The binder covers a long, mostly helical face of EspC, an excreted virulence factor from Saccharopolyspora. Hydrophobic side chains and small glycines and alanines line this surface, with charged residues scattered among them.

Target sequence: MRMQPEEIRSGGTKIGHAGEDCEKVHQTLKSGLDAEGQCWGNDEAGQEFAKSYVQAAKDVEEGIKKIAKALGDIKTNLHQTADDTEARDAKSAEDLANVPK

The starting binder has 93 residues and four helices: MSAAESVPDYLKRRLQEGRRNGENPKTVLLEILKDFLKAILKDLEDTDDEAARFVKEGAQKVIEIIEQNEKGGSDVSPVLDAFMELAEKLAKL

All structures and outcomes here come from computation, and no affinity has been measured. Mutations are always in the binder, and each candidate is made from the running best and compared with it.

## Candidate 1

Is L29Y/L33Y/E88G a predicted upgrade? No, a downgrade. In helix 2, Y29 keeps target Y53 but gives up A56, A57 and V60, although both tyrosines find new neighbours. In helix 4, G88 loses the salt bridge to target K66.

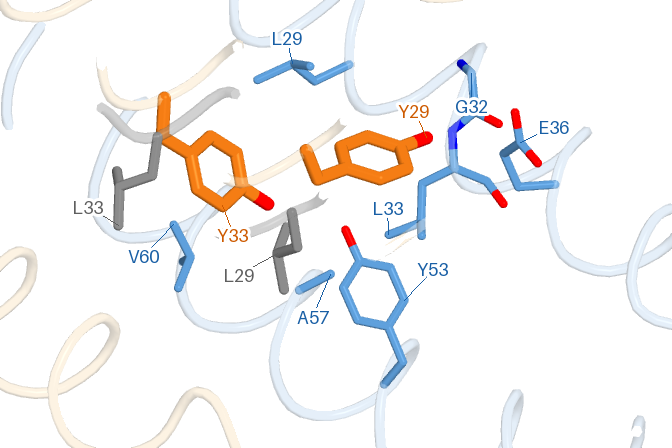
L29Y/L33Y near target Y53, A57 and V60, with old side chains gray, new ones orange and target residues blue. Dashes in these pictures mark polar contacts in a single prediction; a bond that most other predictions lack is treated as absent in the text.

## Candidate 2

Should the P25V/A52Y/L93W variant bind worse than the running best? Yes, it is predicted to bind far worse. No reliable binding arrangement emerges. P25 had rested on target W40, F49 and Y53, and L93 on I74. A52 only grazed target I15, but tyrosine may be too bulky there.

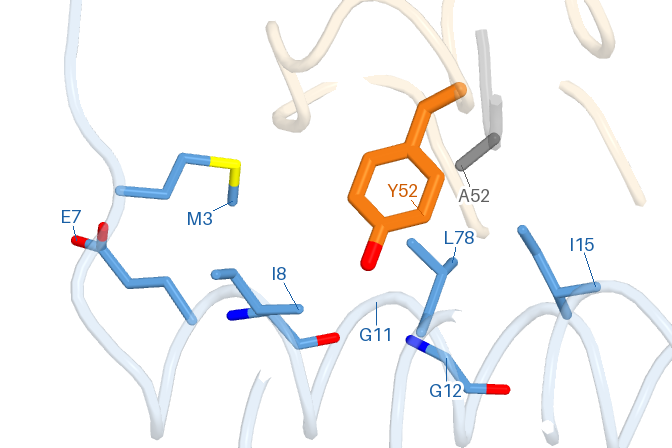
A52Y near target G11, G12 and I15.

## Candidate 3

After L15I/D46E, is the binder expected to attach better? No, less well. Binder residue 15, in helix 1, moves from target G32 to C39, W40, F49 and Y53, while loop residue E46 gains a salt bridge to target K14. These apparently useful contacts do not explain the decline.

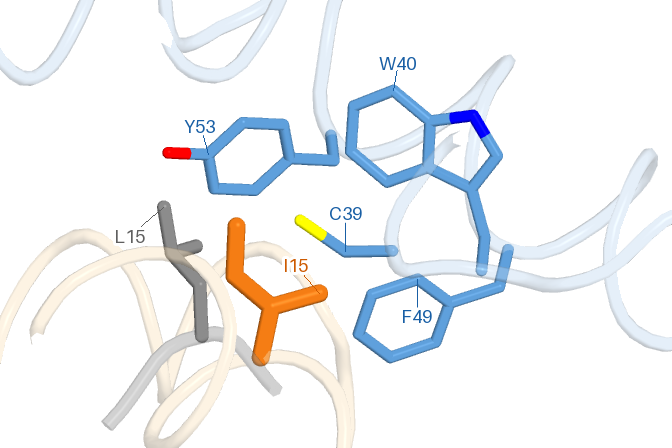
L15I near target C39, W40, F49 and Y53, with the old binder laid onto the new pose.

## Candidate 4

Would D46E/F83K make predicted binding worse or better? Far worse, with no dependable model of the complex. F83, in helix 4, had covered target V60, G63, I64 and I67. A charge on that nonpolar patch is the likely problem, though D46E also appeared in the previous setback.

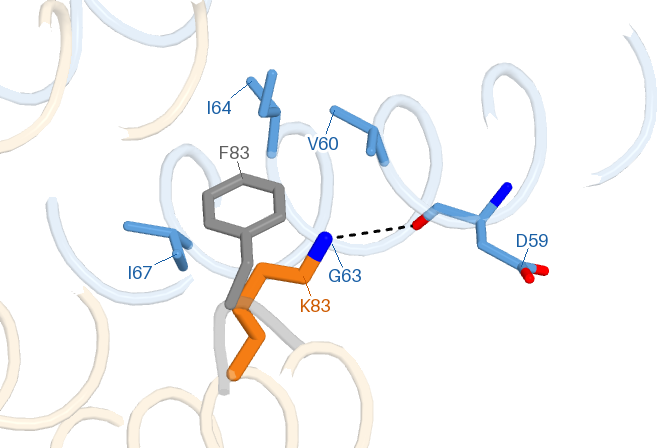
F83K near target V60, G63, I64 and I67.

## Candidate 5

Would you expect D43Y/E88Q to destabilise the complex? Yes, it is likely much less stable. In helix 2, Y43 replaces a like-charge encounter with target D21 by a hydrogen bond. However, Q88 cannot form the salt bridge to target K66, and binder L44 and L86 each lose a hydrophobic contact.

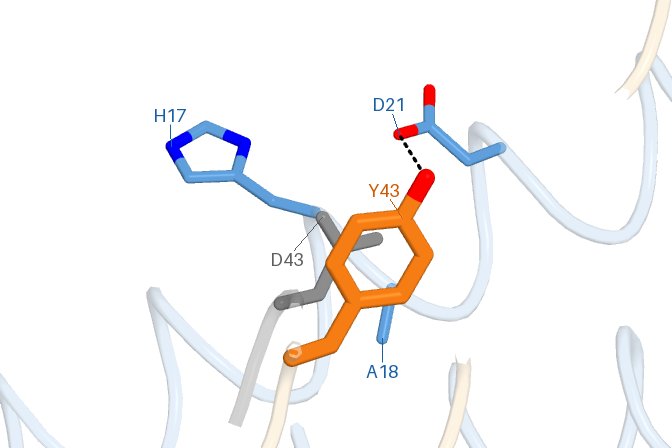
D43Y near target H17, A18 and D21.

## Candidate 6

Is L11I/D49T/A51E an upgrade in the predictions? Yes, and it becomes the running best. In helix 1, I11 adds target T28 to its contact with V25. Loop residue T49 stays on target M3, and E51, in helix 3, reaches target I74 and L78, which alanine hardly met. Fuller packing may explain the gain, but no single mutation can take credit.

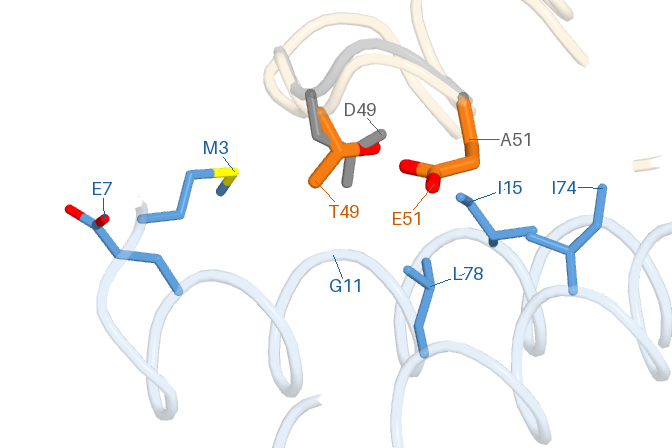
D49T/A51E near target M3, I74 and L78.

## Candidate 7

Should the F36I/E51I/F83I variant bind worse? Yes, the prediction is worse. In helix 2, residue 36 keeps target V25 but loses C22, I64 and I67. I83 retains only target G63, and I51 loses target L78. Isoleucine is hydrophobic but seems to lack the reach of the phenylalanine rings.

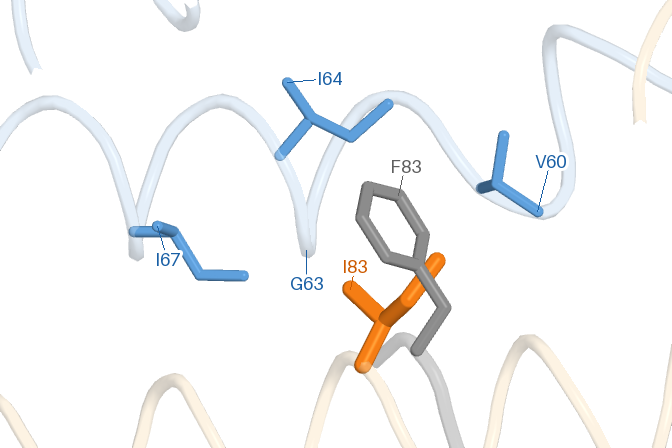
F83I near target V60, G63, I64 and I67.

## Candidate 8

After T47V/K71R, does the modelled binder attach better? Yes, and both mutations join the running best. Loop residue V47 keeps target G11 and K14 and adds I15, plausibly because a methyl suits this spot better than a hydroxyl. Position 71, in helix 3, has no lasting target contact before or after.

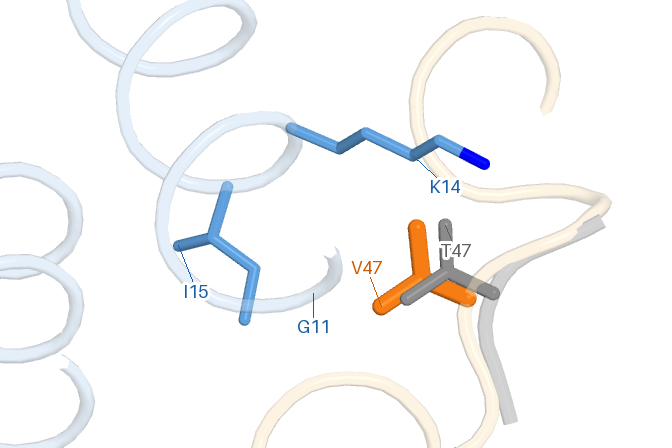
T47V near target G11, K14 and I15.

## Candidate 9

Would D43K/E88D make predicted binding worse or better? Neither, so the running best stands. K43 turns the like-charge pairing with target D21 into a salt bridge, and D88 preserves the bridge to target K66. Binder V55 loses target L71, perhaps offsetting any benefit.

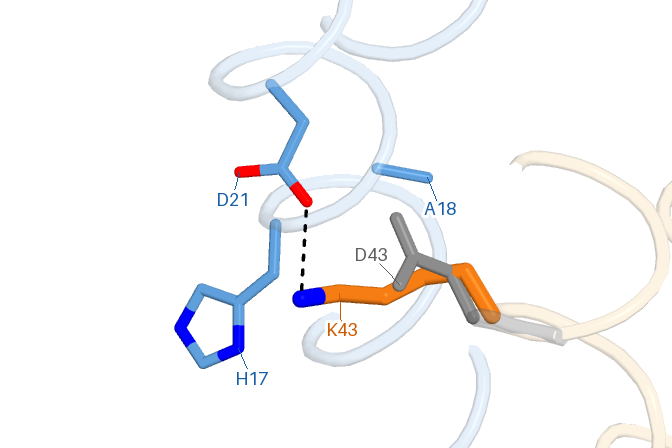
D43K near target H17, A18 and D21.

## Candidate 10

Would you expect I11A/R19I/L90A to destabilise the complex? Yes, a large destabilisation is likely. The alanines abandon target V25, T28 and L29 at position 11 and I67 at position 90. In helix 1, I19 trades the salt bridge to target E36 for W40, G46 and F49, apparently too little compensation.

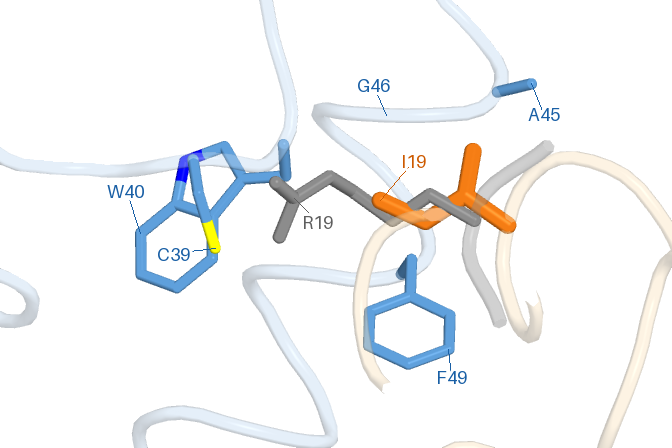
R19I near target W40, G46 and F49, with the old binder laid onto the new pose.

## Candidate 11

Is L33M/F36Y/L90D a predicted upgrade? No, a severe downgrade, without a trustworthy bound structure. The original residues lay against target C22, V25, V60, I64 and I67. A hydroxyl and a carboxylate probably suit these nonpolar partners poorly.

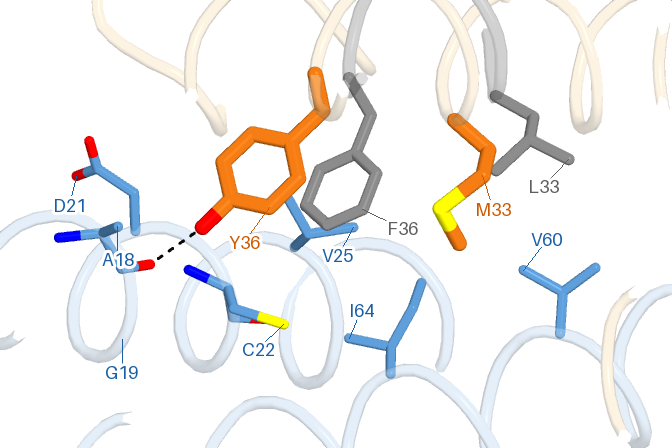
F36Y/L33M near target C22, V25, V60 and I64.

## Candidate 12

Should the R19W/L29M/M84S variant bind worse? Yes, it is expected to. W19 reaches target C39, W40 and F49 but sacrifices the E36 salt bridge. M29 loses target Y53, and S84, in helix 4, leaves target G63. Binder K26 also loses its hydrogen bond to target S52.

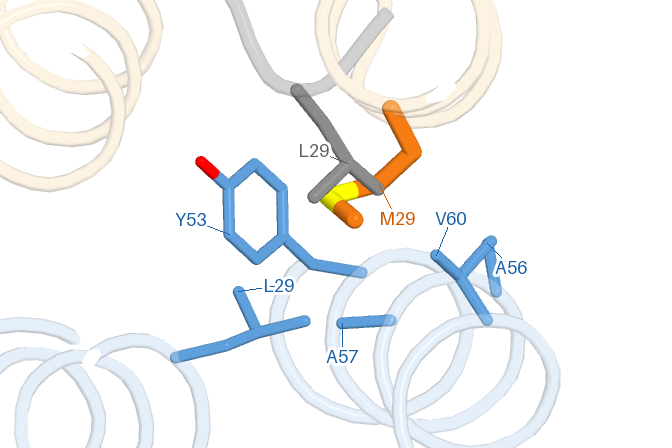
L29M near target Y53, A56, A57 and V60.

## Candidate 13

After L29Y/A91K, is the binder predicted to attach better? No, less well. Y29 holds only target A57, losing Y53, A56 and V60, and binder K26 again leaves target S52. In helix 4, K91 merely brushes target A70, as alanine did, so suspicion falls mainly on the tyrosine.

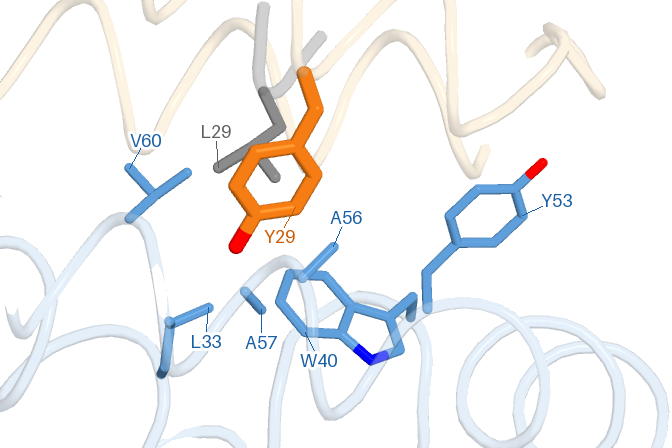
L29Y near target Y53, A56, A57 and V60.

## Candidate 14

Would P25L/L33M/F36R make modelled binding worse or better? Worse. L25 and M33 keep their predecessors' partners, but R36 loses target C22 and I64, holding only V25. A charged side chain probably fits this hydrophobic site badly.

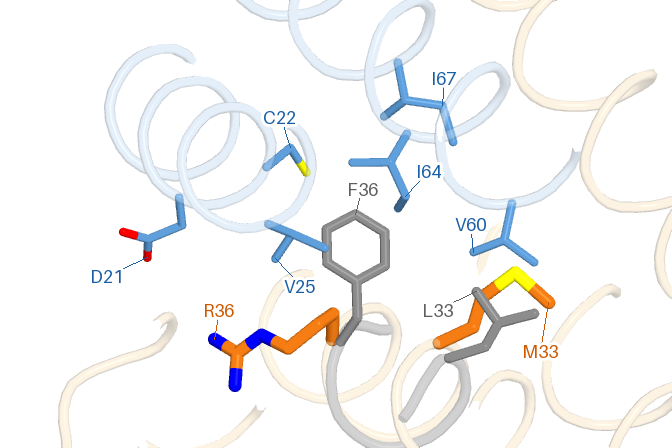
F36R/L33M near target C22, V25, V60 and I64.

## Candidate 15

Would you expect I11K/A52S/A91R to destabilise the complex? Yes, it is likely destabilised. K11 keeps target L29 but loses V25 and T28, and binder P8 and K12 also shed contacts, suggesting that helix 1 shifts. Positions 52 and 91 meet the target much as before.

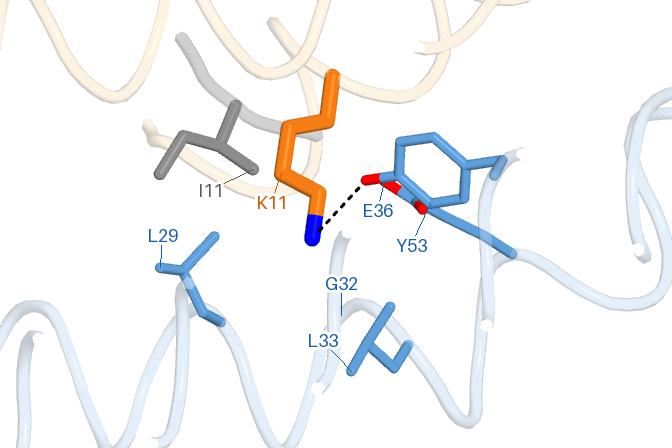
I11K near target L29, G32 and E36, with the old binder laid onto the new pose.

## Candidate 16

Is L33V/F36E/E51D a computed upgrade? No, a downgrade. E36 in the binder hydrogen-bonds to the backbone of target C22 but loses I64. The shorter D51 loses target L78, while V33 stays on V60. The polar bond seems insufficient to replace the lost packing.

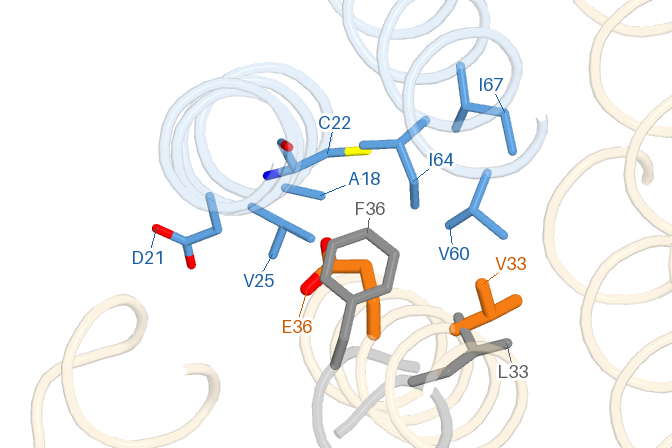
F36E/L33V near target C22, V25, V60 and I64.

## Candidate 17

Should the D43Y/V47T variant bind worse? Yes, far worse in the prediction. T47 keeps target G11 but loses K14 and I15, while Y43 again hydrogen-bonds to target D21. Both candidates carrying Y43 fall steeply, so the ring may be a liability, though its own contacts do not show why.

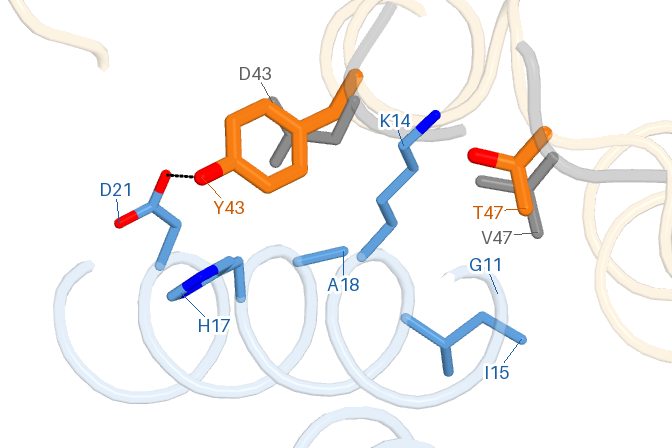
D43Y/V47T near target K14, I15, A18 and D21.

## Candidate 18

After P25I/T49L/A91L, is the binder expected to attach better? No, about as before, and the running best stays. L49 adds target G11, and L91 settles against target K66, K69 and A70. However, I25 loses target F49, and binder L29 and L33 both leave V60. Gains and losses may cancel.

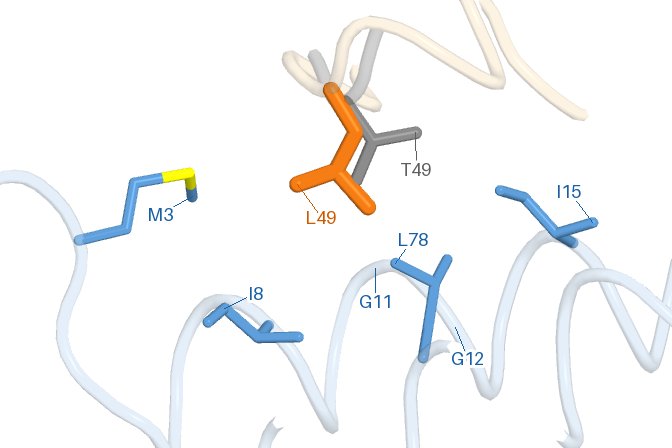
T49L near target M3, G11 and L78.

## Candidate 19

Would L29Y/A87G/E88R make predicted binding worse or better? Far worse. Y29 keeps leucine's partners this time, although binder K26 again loses target S52. In helix 4, G87 largely withdraws from target G63, K66 and I67 and may weaken the helix. R88 replaces the salt bridge to target K66 with a like charge.

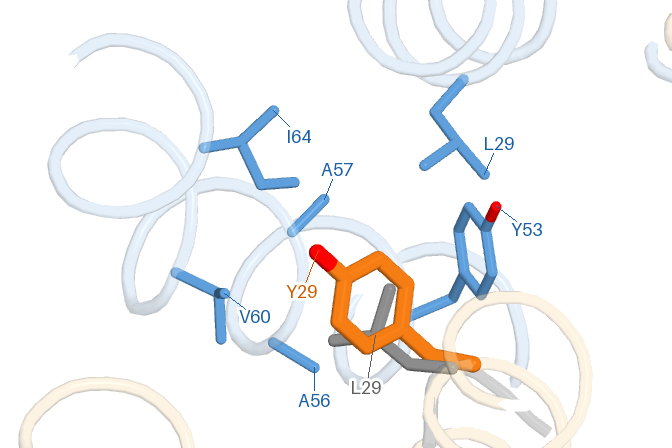
L29Y near target Y53, A56, A57 and V60, with the old binder laid onto the new pose.

## What the target wants

The overall best is candidate 8, which carries L11I/T47V/D49T/A51E/K71R and is predicted to bind far better than the start, with a confidently modelled interface.

Its sequence: MSAAESVPDYIKRRLQEGRRNGENPKTVLLEILKDFLKAILKDLEDVDTEEARFVKEGAQKVIEIIEQNERGGSDVSPVLDAFMELAEKLAKL

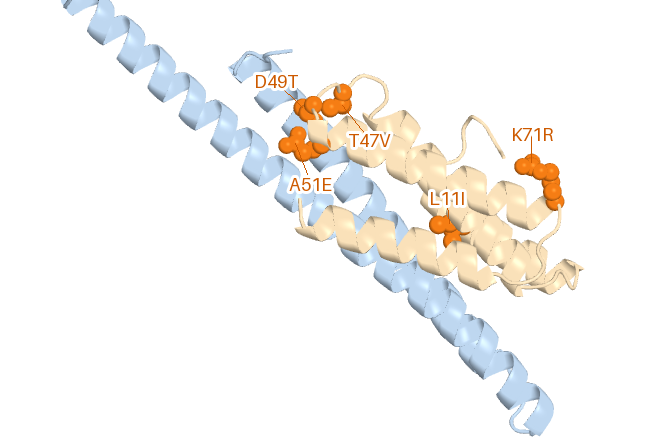
The whole complex, with the target pale blue, the binder pale orange and the mutated side chains as orange spheres.

Because mutations come in groups, preferences at single positions are inferences. The predictions favor a hydrophobic core: binder F36 against target C22, V25 and I64, and binder F83 against target V60, G63, I64 and I67. Leucines at binder positions 29, 33 and 90 support it, as does the small A87.

Around that core, they favor binder I11 on target V25, T28 and L29, binder V47 on target I15, and a long side chain such as binder E51 reaching target I74 and L78. They also favor keeping two salt bridges, binder R19 to target E36 and an acid at binder position 88 to target K66.

The predictions discourage shrinking the phenylalanines, adding charge or polarity to the core, and placing tyrosine at binder positions 29 or 43. New contacts bring no predicted gain when they come at the expense of the central packing.